The starting design is an antibody Fv modelled against small nuclear ribonucleoprotein Sm D2 from leotiomyceta.

Target sequence, possibly a single domain of the protein: MVDAKIQELMSKPRSELTEYEVAQVEEHELTTGPLSILQTAVRSRTQVLISCRNNRKILARVKAFDRHCNMVLENAKEMWTETPRLSNGSMGRKVNKDRFISKLFLRGDSVILVLLS

Starting design: VH: DVQLQESGPSLVKPSQTLSLTCSVTGDSISNNDWSWIRKFPGNRLEYMGFVLSTGTTYYNPSLKSRISITRDTSKNQYYLDLNSVTTEDTATYYCANLLLDYWGQGTLVTVSA VL: DIVLTQSPATLSVTPGNSVSLSCRASQSIVNALHWYQQKSHESPRLLIKYASTLVSGIPSRFSGSGSGTDFTLSINSVETEDFGMYFCQQIFKIPLTFGGGTKLEIK

Modelled complex:
């Protein structure tokens, strides 16, 4: 059964919550949302696919994370697209880019989705 | 408002390639991740695969030798190609975003001789 | 692949009564399970995210519970508009998979 107090808090604007109440909602989000997958990924050492708000995609192993979804990633393949500006000032066709990063710190506020791969 | 619409043949013969188009309006396809799902007779759903905004694809292993998902960002369309179809591929095909909160209306494709 | 087993296959209910639909995963998926409704001749509609989070715009008579391998979708006081197919889906590991569905029909 989902905690009725938490459900009530989640129905309110964050501006109406005390600091303590915000902490309670954030703890619940860590255990029930996409952040719960991070706990499993660290324990299993499984590679994950991470989708970020800036259209970055990351394929990596999660070394560590915190309750704000900040992460230390290992052997990350970062993937994104760029739209080059043409000489006439107009936008060209999008091109796909990637790079490999042995260790990467990822801010949790940029994370949309985590999938085990 | 994002809208998706499937188009393509309603009848395909065995051994041919099934080719479907998803037309997206209300957003650029390069801003999202897109998927194909199908529903068989008997109401079984299968997540066929998806393409990330970066062009990287992930396919259901049951289909990986036969499936291709591609995009044309200039037309704001993405495509499903399924090779070597059999009657077992008869299904209603849906396009959707990866998170499955936007779905097309579905298109029935029948595979028969 | 992660197999999701839904039961019962068909559930007959009189409007006004409450029901529970089961989804069981072949391995733990923590809480990474979504629930969808599909009425005849319509596309699926997302109802519940991550086992228990009700999607905006979905009536509060729908609720979800469970974690690990056993999940339940509950409908309190079923309305005539609720009849149709219900599917669970795991969003834990690629490839993404669906359950076999439960048909909710009028008794």
């Amino acid at each position: 059964m989902v905690d009725a107090k938490i459900q009530e808090l989640m129905s309110k604007p964050r501006s109406e919550l005390t600091e303590y109440e915000v902490a309670q909602v954030e703890e619940h989000e860590l255990t029930t949302g996409p952040l719960s997958i991070l706990q499993t990924a660290v324990r299993s050492r499984t590679q994950v696919l991470i989708s970020c708000r800036n259209n970055r995609k990351i394929l990596a192993r999660v070394k560590a994370f915190d309750r704000h979804c900040n992460m230390v990633l290992e052997n990350a393949k970062e993937m994104w697209t760029e739209t080059p500006r043409l000489s006439n000032g107009s936008m060209g066709r999008k091109v796909n880019k990637d790079r490999f990063i042995s260790k990467l710190f990822l801010r949790g506020d940029s994370v949309i989705l985590v999938l085990l791969s | 408002d994002v809208q998706l619409q499937e188009s393509g043949p309603s009848l395909v013969k065995p051994s041919q390639t099934l080719s479907l188009t998803c037309s997206v309006t209300g957003d650029s396809i390069s801003n999202n991740d897109w998927s194909w799902i199908r529903k068989f007779p008997g109401n079984r759903l299968e997540y066929m695969g998806f393409v990330l905004s970066t062009g990287t694809t992930y396919y259901n292993p049951s289909l990986k030798s036969r499936i291709s998902i591609t995009r044309d960002t200039s037309k704001n369309q993405y495509y499903l190609d399924l090779n070597s179809v059999t009657t077992e591929d008869t299904a209603t095909y849906y396009c959707a975003n990866l998170l499955l909160d936007y779905w097309g209306q579905g298109t029935l494709v029948t595979v028969s001789a | 692949d992660i197999v999701l087993t839904q039961s019962p296959a068909t559930l007959s209910v009189t409007p006004g009564n409450s029901v529970s639909l089961s989804c069981r995963a072949s391995q733990s998926i923590v809480n990474a399970l979504h629930w969808y409704q599909q009425k005849s001749h319509e596309s699926p509609r997302l109802l519940i995210k991550y086992a228990s989070t009700l999607v905006s715009g979905i009536p509060s008579r729908f609720s979800g519970s469970g974690s690990g391998t056993d999940f339940t979708l509950s409908i309190n006081s079923v309305e005539t508009e609720d009849f149709g197919m219900y599917f669970c889906q795991q969003i834990f590991k690629i490839p993404l998979t669906f359950g076999g569905g439960t048909k909710l029909e009028i008794k």

Residues are numbered sequentially along each chain, not by an antibody scheme. Heavy-chain CDR-H2 covers target Leu49, Lys57, Met79 and Trp80, while CDR-H1 hydrogen-bonds to target Lys94 and forms a salt bridge from its Asp33 to target Lys57. Light-chain CDR-L1 meets the helical target residues Thr32, Ser36 and Ile37, and CDR-L3 lies along the target's C-terminal strand, pairing backbone to backbone with its Leu116. All structures and outcomes described here come from computation, not from experiment.

Each step modifies the baseline, the best design up to that point. The first changes heavy-chain phenylalanine 50 to leucine and leucine 52 to tyrosine, and gives a predicted loss. Both original side chains rest on target Leu49, with heavy-chain Leu52 also touching target Lys57. The variant cannot be placed reliably, so its contacts offer no explanation, and it is discarded.

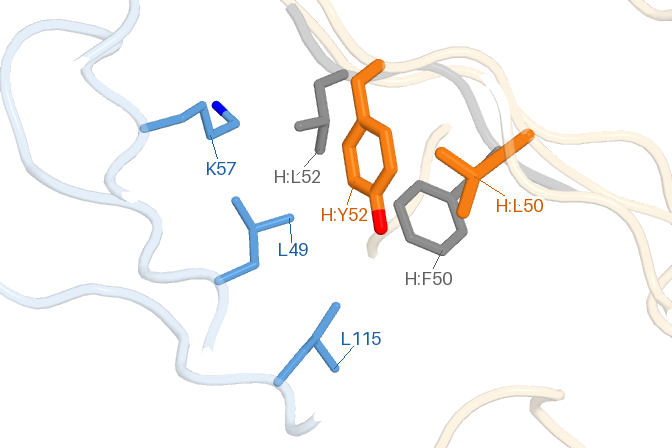
Heavy-chain phenylalanine 50 to leucine and leucine 52 to tyrosine, with old side chains gray, new ones orange, and target Leu49, Lys57 and Leu115 blue. Each close-up shows one of several predicted models, with close polar atoms joined by dashes; some don't hold up in repeat predictions, and the text doesn't count them.

With heavy-chain serine 53 changed to proline and light-chain proline 95 to leucine, the design is predicted to bind worse. The serine grazes target Asn55, Lys57 and Thr81, and the original proline has no persistent target contact. The variant's binding geometry is uncertain. Adding or removing a proline may reshape either loop, and neither substitution is kept.

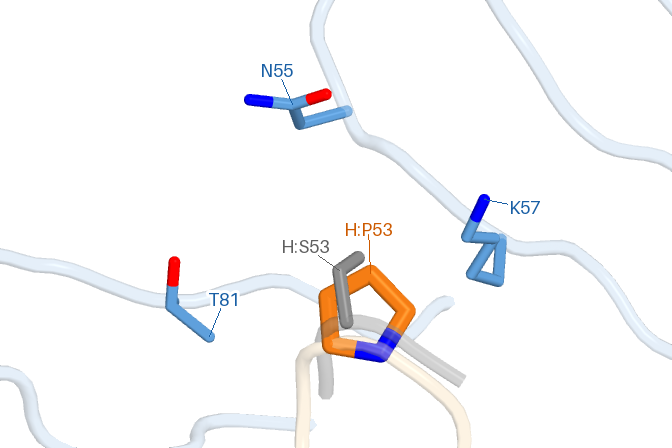
Heavy-chain serine 53 to proline, overlaid on the earlier design's pose, with target Asn55, Lys57 and Thr81.

Light-chain isoleucine 91 to methionine brings a predicted gain and enters the baseline. This CDR-L3 position shifts its contact from target Leu113 to Leu115. The longer, unbranched side chain probably adapts better to this hydrophobic face of the strand.

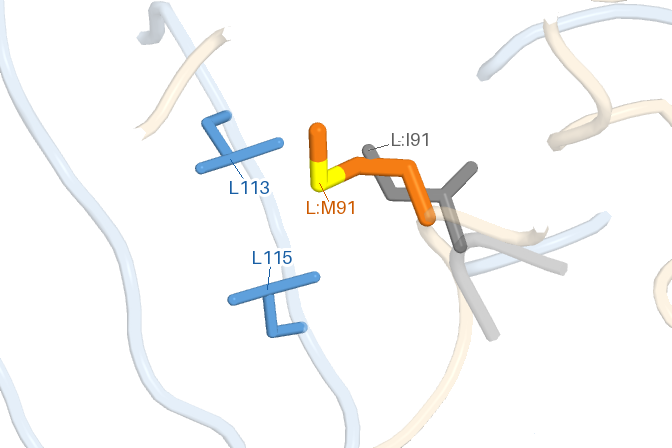
Light-chain isoleucine 91 to methionine, with target Leu113 and Leu115.

Heavy-chain asparagine 31 to aspartate leaves predicted binding about the same. A hydrogen bond to target Lys94 becomes a salt bridge, but the cost of stripping water from the charges may offset their attraction. The baseline stands.

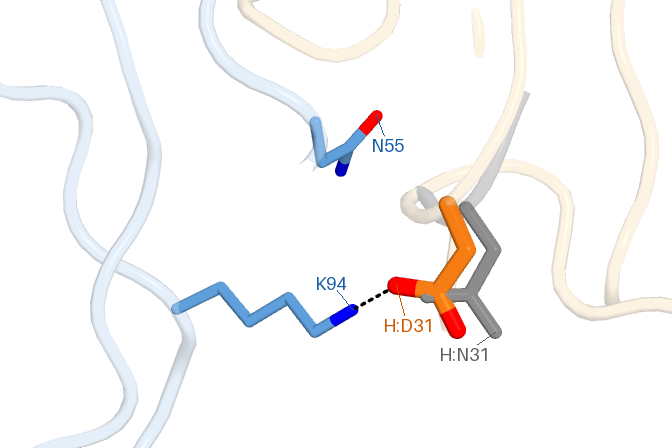
Heavy-chain asparagine 31 to aspartate, with target Asn55 and Lys94.

The next step pairs heavy-chain leucine 52 to glutamine with light-chain isoleucine 94 to leucine, for a predicted loss. The glutamine still touches target Leu49 and Lys57, but heavy-chain Tyr58 loses its contact with that leucine. Light-chain Leu94 holds target Leu115 and Leu116 while giving up Ser117. A polar amide may suit the hydrophobic patch poorly, although either substitution could be responsible, and both are dropped.

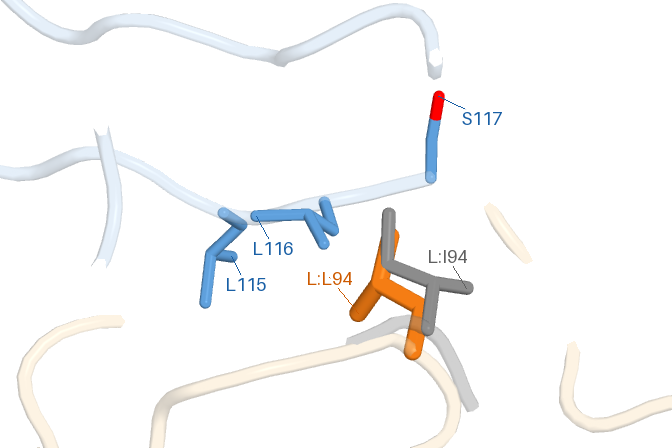
Light-chain isoleucine 94 to leucine, with target Leu115, Leu116 and Ser117.

Heavy-chain asparagine 31 to aspartate returns alongside heavy-chain serine 53 to asparagine, and this variant is predicted to bind better. The aspartate again pairs with target Lys94. Where the serine only brushes the surface, the longer asparagine hydrogen-bonds to target Lys57 and the backbone of target Asn55. Because the aspartate alone is neutral, the gain probably comes from heavy-chain Asn53, though the two may cooperate. Both carry forward.

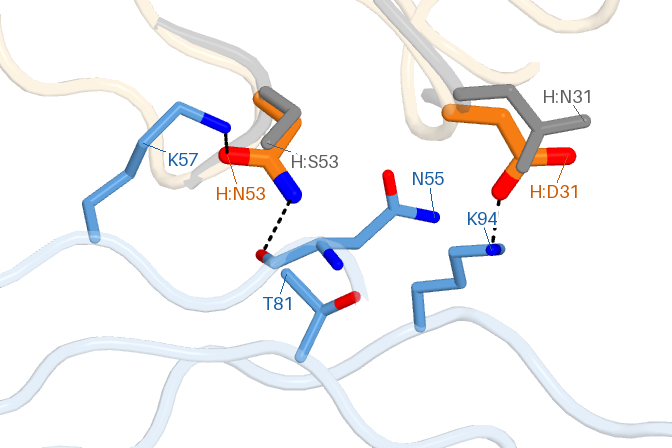
Heavy-chain serine 53 to asparagine and asparagine 31 to aspartate, with target Asn55, Lys57, Thr81 and Lys94.

Changing heavy-chain threonine 54 to valine yields a predicted gain, and the valine is retained. The contacts stay the same: packing against target Met79 and Trp80, and a backbone hydrogen bond to target Asn96. Valine has threonine's shape with a methyl in place of the hydroxyl, which plausibly suits the two nonpolar neighbours better.

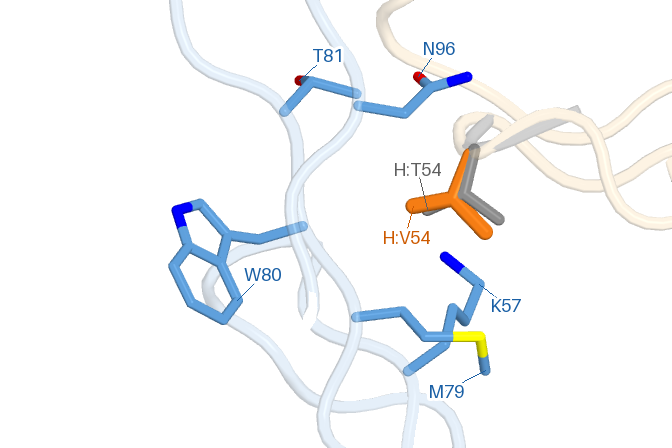
Heavy-chain threonine 54 to valine, with target Lys57, Met79, Trp80, Thr81 and Asn96.

Heavy-chain serine 30 to threonine makes no clear difference to the prediction and is not adopted. Both residues lie against target Lys94. The threonine adds a hydrogen bond to it, but serine makes that bond in the starting design too, so little is new.

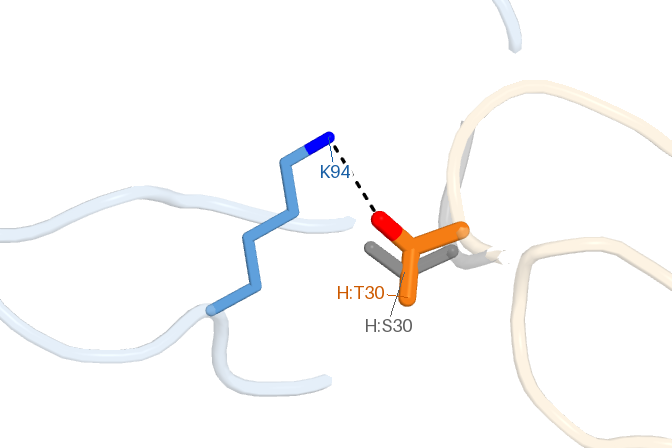
Heavy-chain serine 30 to threonine, with target Lys94.

Heavy-chain serine 30 to histidine, combined with heavy-chain leucine 52 to aspartate, produces a large predicted loss. The histidine stays against target Lys94, whereas the aspartate gives up the leucine's packing on target Leu49 and Lys57 and only skims Lys57 and Met79. A short, charged side chain at a hydrophobic position is the likelier cause, although it is not tested alone. The pair is rejected.

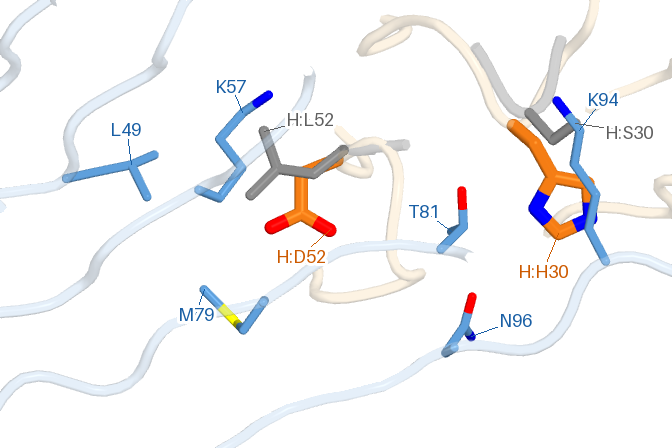
Heavy-chain serine 30 to histidine and leucine 52 to aspartate, with target Leu49, Lys57, Met79, Thr81, Lys94 and Asn96.

A variant with light-chain valine 30 changed to glycine and valine 55 to glutamate is predicted to bind better and becomes the baseline. Position 30 trades packing on target Ser36 and Ile37 for a backbone hydrogen bond to Ser36, while position 55 has no lasting target contact before or after. Light-chain Ser28 now bonds to the backbone of target Thr31, light-chain Asn31 meets target Pro34, and heavy-chain Leu99 regains target Leu113. Glycine may let CDR-L1 settle closer to the target, but the two substitutions are not separated.

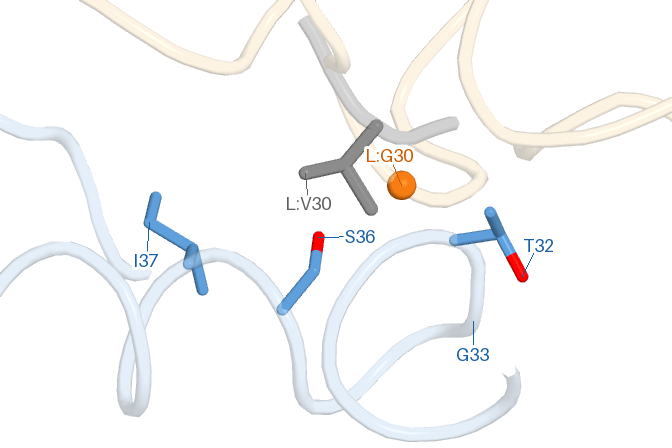
Light-chain valine 30 to glycine, with target Thr32, Gly33, Ser36 and Ile37.

Changing both heavy-chain leucine 98 and light-chain leucine 96 to phenylalanine causes a large predicted loss. The leucines lightly touch target Leu113 and Leu115, respectively. Both new rings press on target Leu115, and light-chain Met91 loses its contact there. Heavy-chain Leu99 also leaves target Leu113 and light-chain Ser67 leaves target Thr32, though heavy-chain Val54 gains target Lys57. The rings appear to crowd the interface, and the leucines stay.

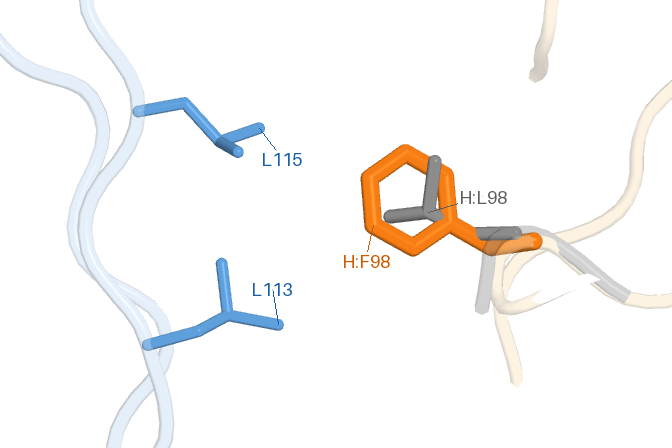
Heavy-chain leucine 98 to phenylalanine, with target Leu113 and Leu115.

Heavy-chain tyrosine 58 to asparagine is predicted to bind about as well as the baseline, which is kept. The ring's contact with target Leu49 disappears, as does that between light-chain Ile94 and target Ser117. Neither seems to contribute much.

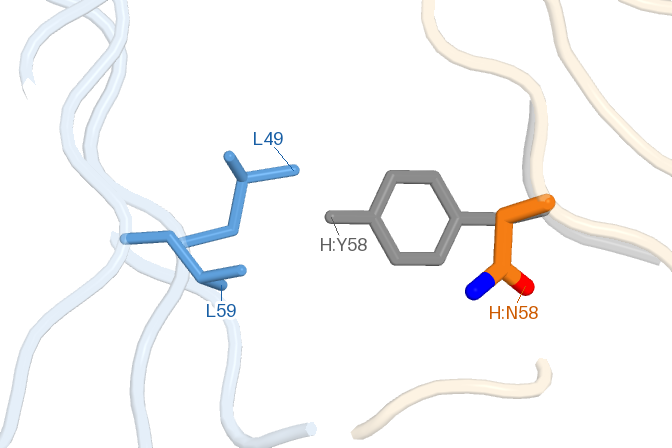
Heavy-chain tyrosine 58 to asparagine, with target Leu49 and Leu59.

Heavy-chain isoleucine 29 to valine and asparagine 32 to glycine are together neutral in the prediction and are set aside. Neither position engages the target consistently in either form. The changes are indirect: heavy-chain Val54 picks up target Lys57, and light-chain Gly68 loses its backbone hydrogen bond with target Thr32.

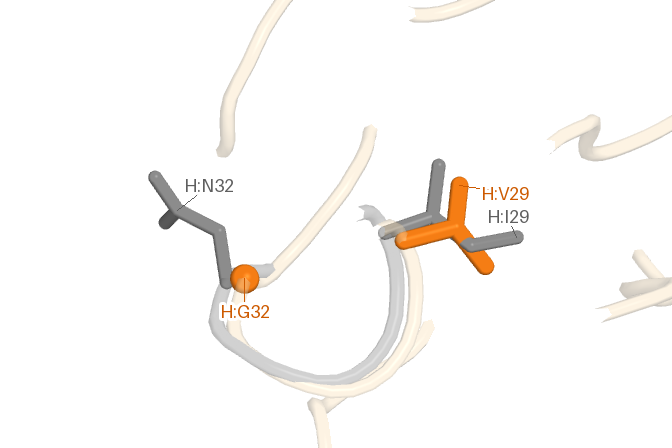
Heavy-chain isoleucine 29 to valine and asparagine 32 to glycine, with no target residue near enough to draw.

Pairing heavy-chain leucine 99 to arginine with light-chain phenylalanine 92 to tyrosine gives neither a predicted gain nor a loss. The arginine abandons target Leu113 and only grazes Ile112. The tyrosine keeps the contacts with target Ile37 and Leu116 and hydrogen-bonds to target Thr40 and the Ser36 backbone. The effects may cancel or both be small, and the baseline is unchanged.

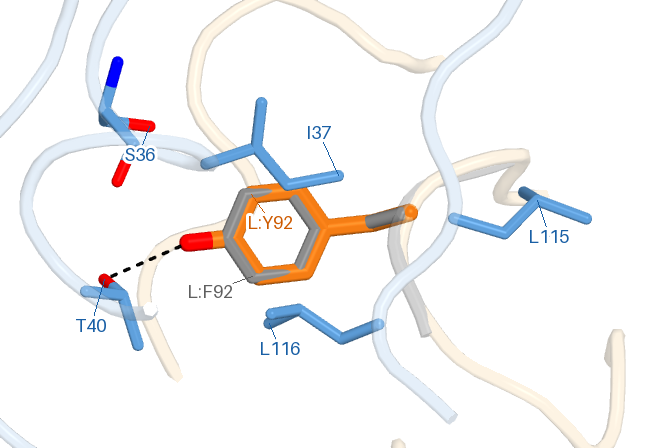
Light-chain phenylalanine 92 to tyrosine, with target Ser36, Ile37, Thr40, Leu115 and Leu116.

With heavy-chain leucine 52 changed to isoleucine and light-chain asparagine 31 to glutamine, predicted binding holds level. The isoleucine keeps target Lys57 but not Leu49, and the glutamine reaches target Gly33 as well as Pro34. Heavy-chain Asn53 and Val54 add contacts with target Asn55 and Asn96, while heavy-chain Leu99 loses target Leu113. Hydrophobic character at position 52 may matter more than exact shape. Neither substitution is retained.

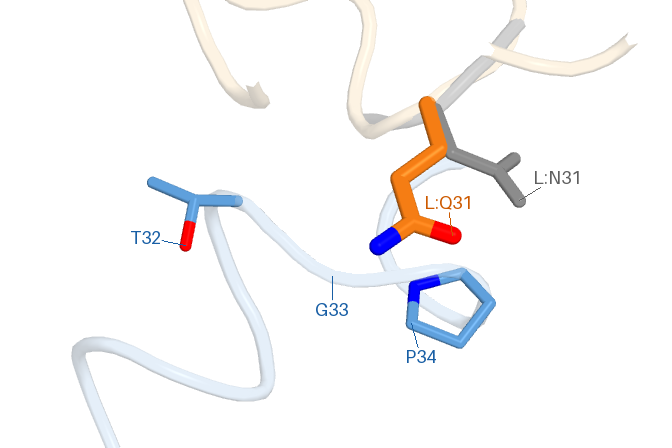
Light-chain asparagine 31 to glutamine, with target Thr32, Gly33 and Pro34.

Heavy-chain serine 30 to phenylalanine has no appreciable predicted effect and is left out. The ring forfeits the hydrogen bond that serine makes to target Lys94 in this baseline, but lies against both Lys94 and Thr81, and heavy-chain Val54 gains target Lys57. The added packing may compensate for the lost bond.

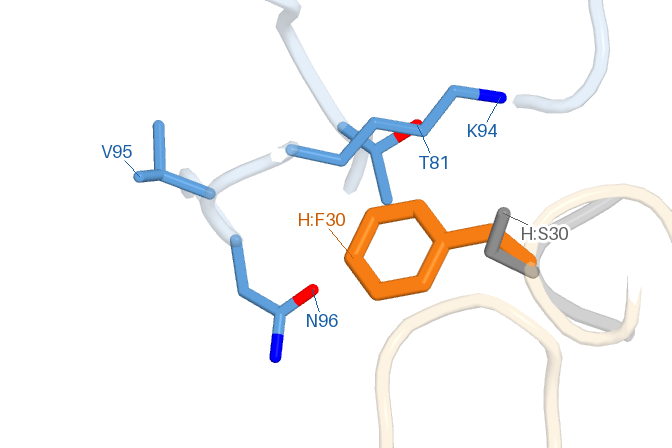
Heavy-chain serine 30 to phenylalanine, with target Thr81, Lys94, Val95 and Asn96.

The best design overall carries heavy-chain Asp31, Asn53 and Val54 with light-chain Gly30, Glu55 and Met91. It is predicted to bind far better than the starting design, and its interface is modelled with confidence.

Final design: VH: DVQLQESGPSLVKPSQTLSLTCSVTGDSISDNDWSWIRKFPGNRLEYMGFVLNVGTTYYNPSLKSRISITRDTSKNQYYLDLNSVTTEDTATYYCANLLLDYWGQGTLVTVSA VL: DIVLTQSPATLSVTPGNSVSLSCRASQSIGNALHWYQQKSHESPRLLIKYASTLESGIPSRFSGSGSGTDFTLSINSVETEDFGMYFCQQMFKIPLTFGGGTKLEIK

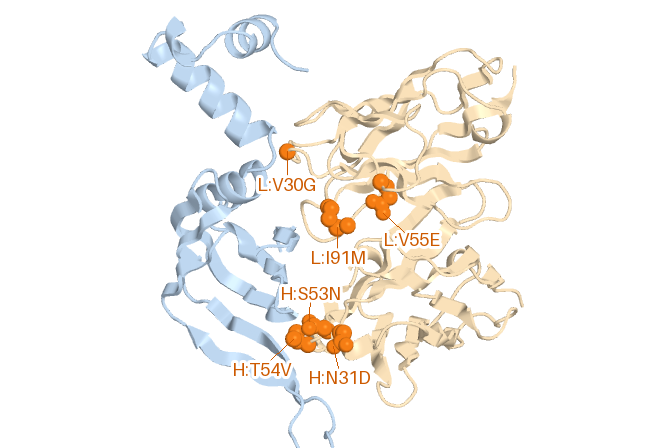
The whole final complex, with the target pale blue, the binder pale orange, and side chains that differ from the start as orange spheres.

Against this target, the predictions favor well-fitted hydrophobic packing bordered by hydrogen bonds. Along the target's C-terminal strand, that means a flexible methionine at light-chain 91, an aromatic ring at light-chain 92, and backbone pairing from light-chain 92 and 94 to target Leu116. In the heavy chain, it means nonpolar residues at 50 and 52 near target Leu49, valine at 54 against target Met79 and Trp80, and asparagine at 53 to reach target Asn55 and Lys57. Heavy-chain Asp31 and Asp33 pair with target lysines, although the former brings no predicted gain alone and the latter is never varied. Glycine at light-chain 30 is favored beside target Ser36, at least together with light-chain Glu55.

Heavy-chain 30 and 58 tolerate quite different side chains. The predictions argue against polar or charged residues at heavy-chain 52, bulky rings at heavy-chain 98 and light-chain 96, and adding proline at heavy-chain 53 while removing it at light-chain 95, though each of these cautions rests on substitutions made in pairs.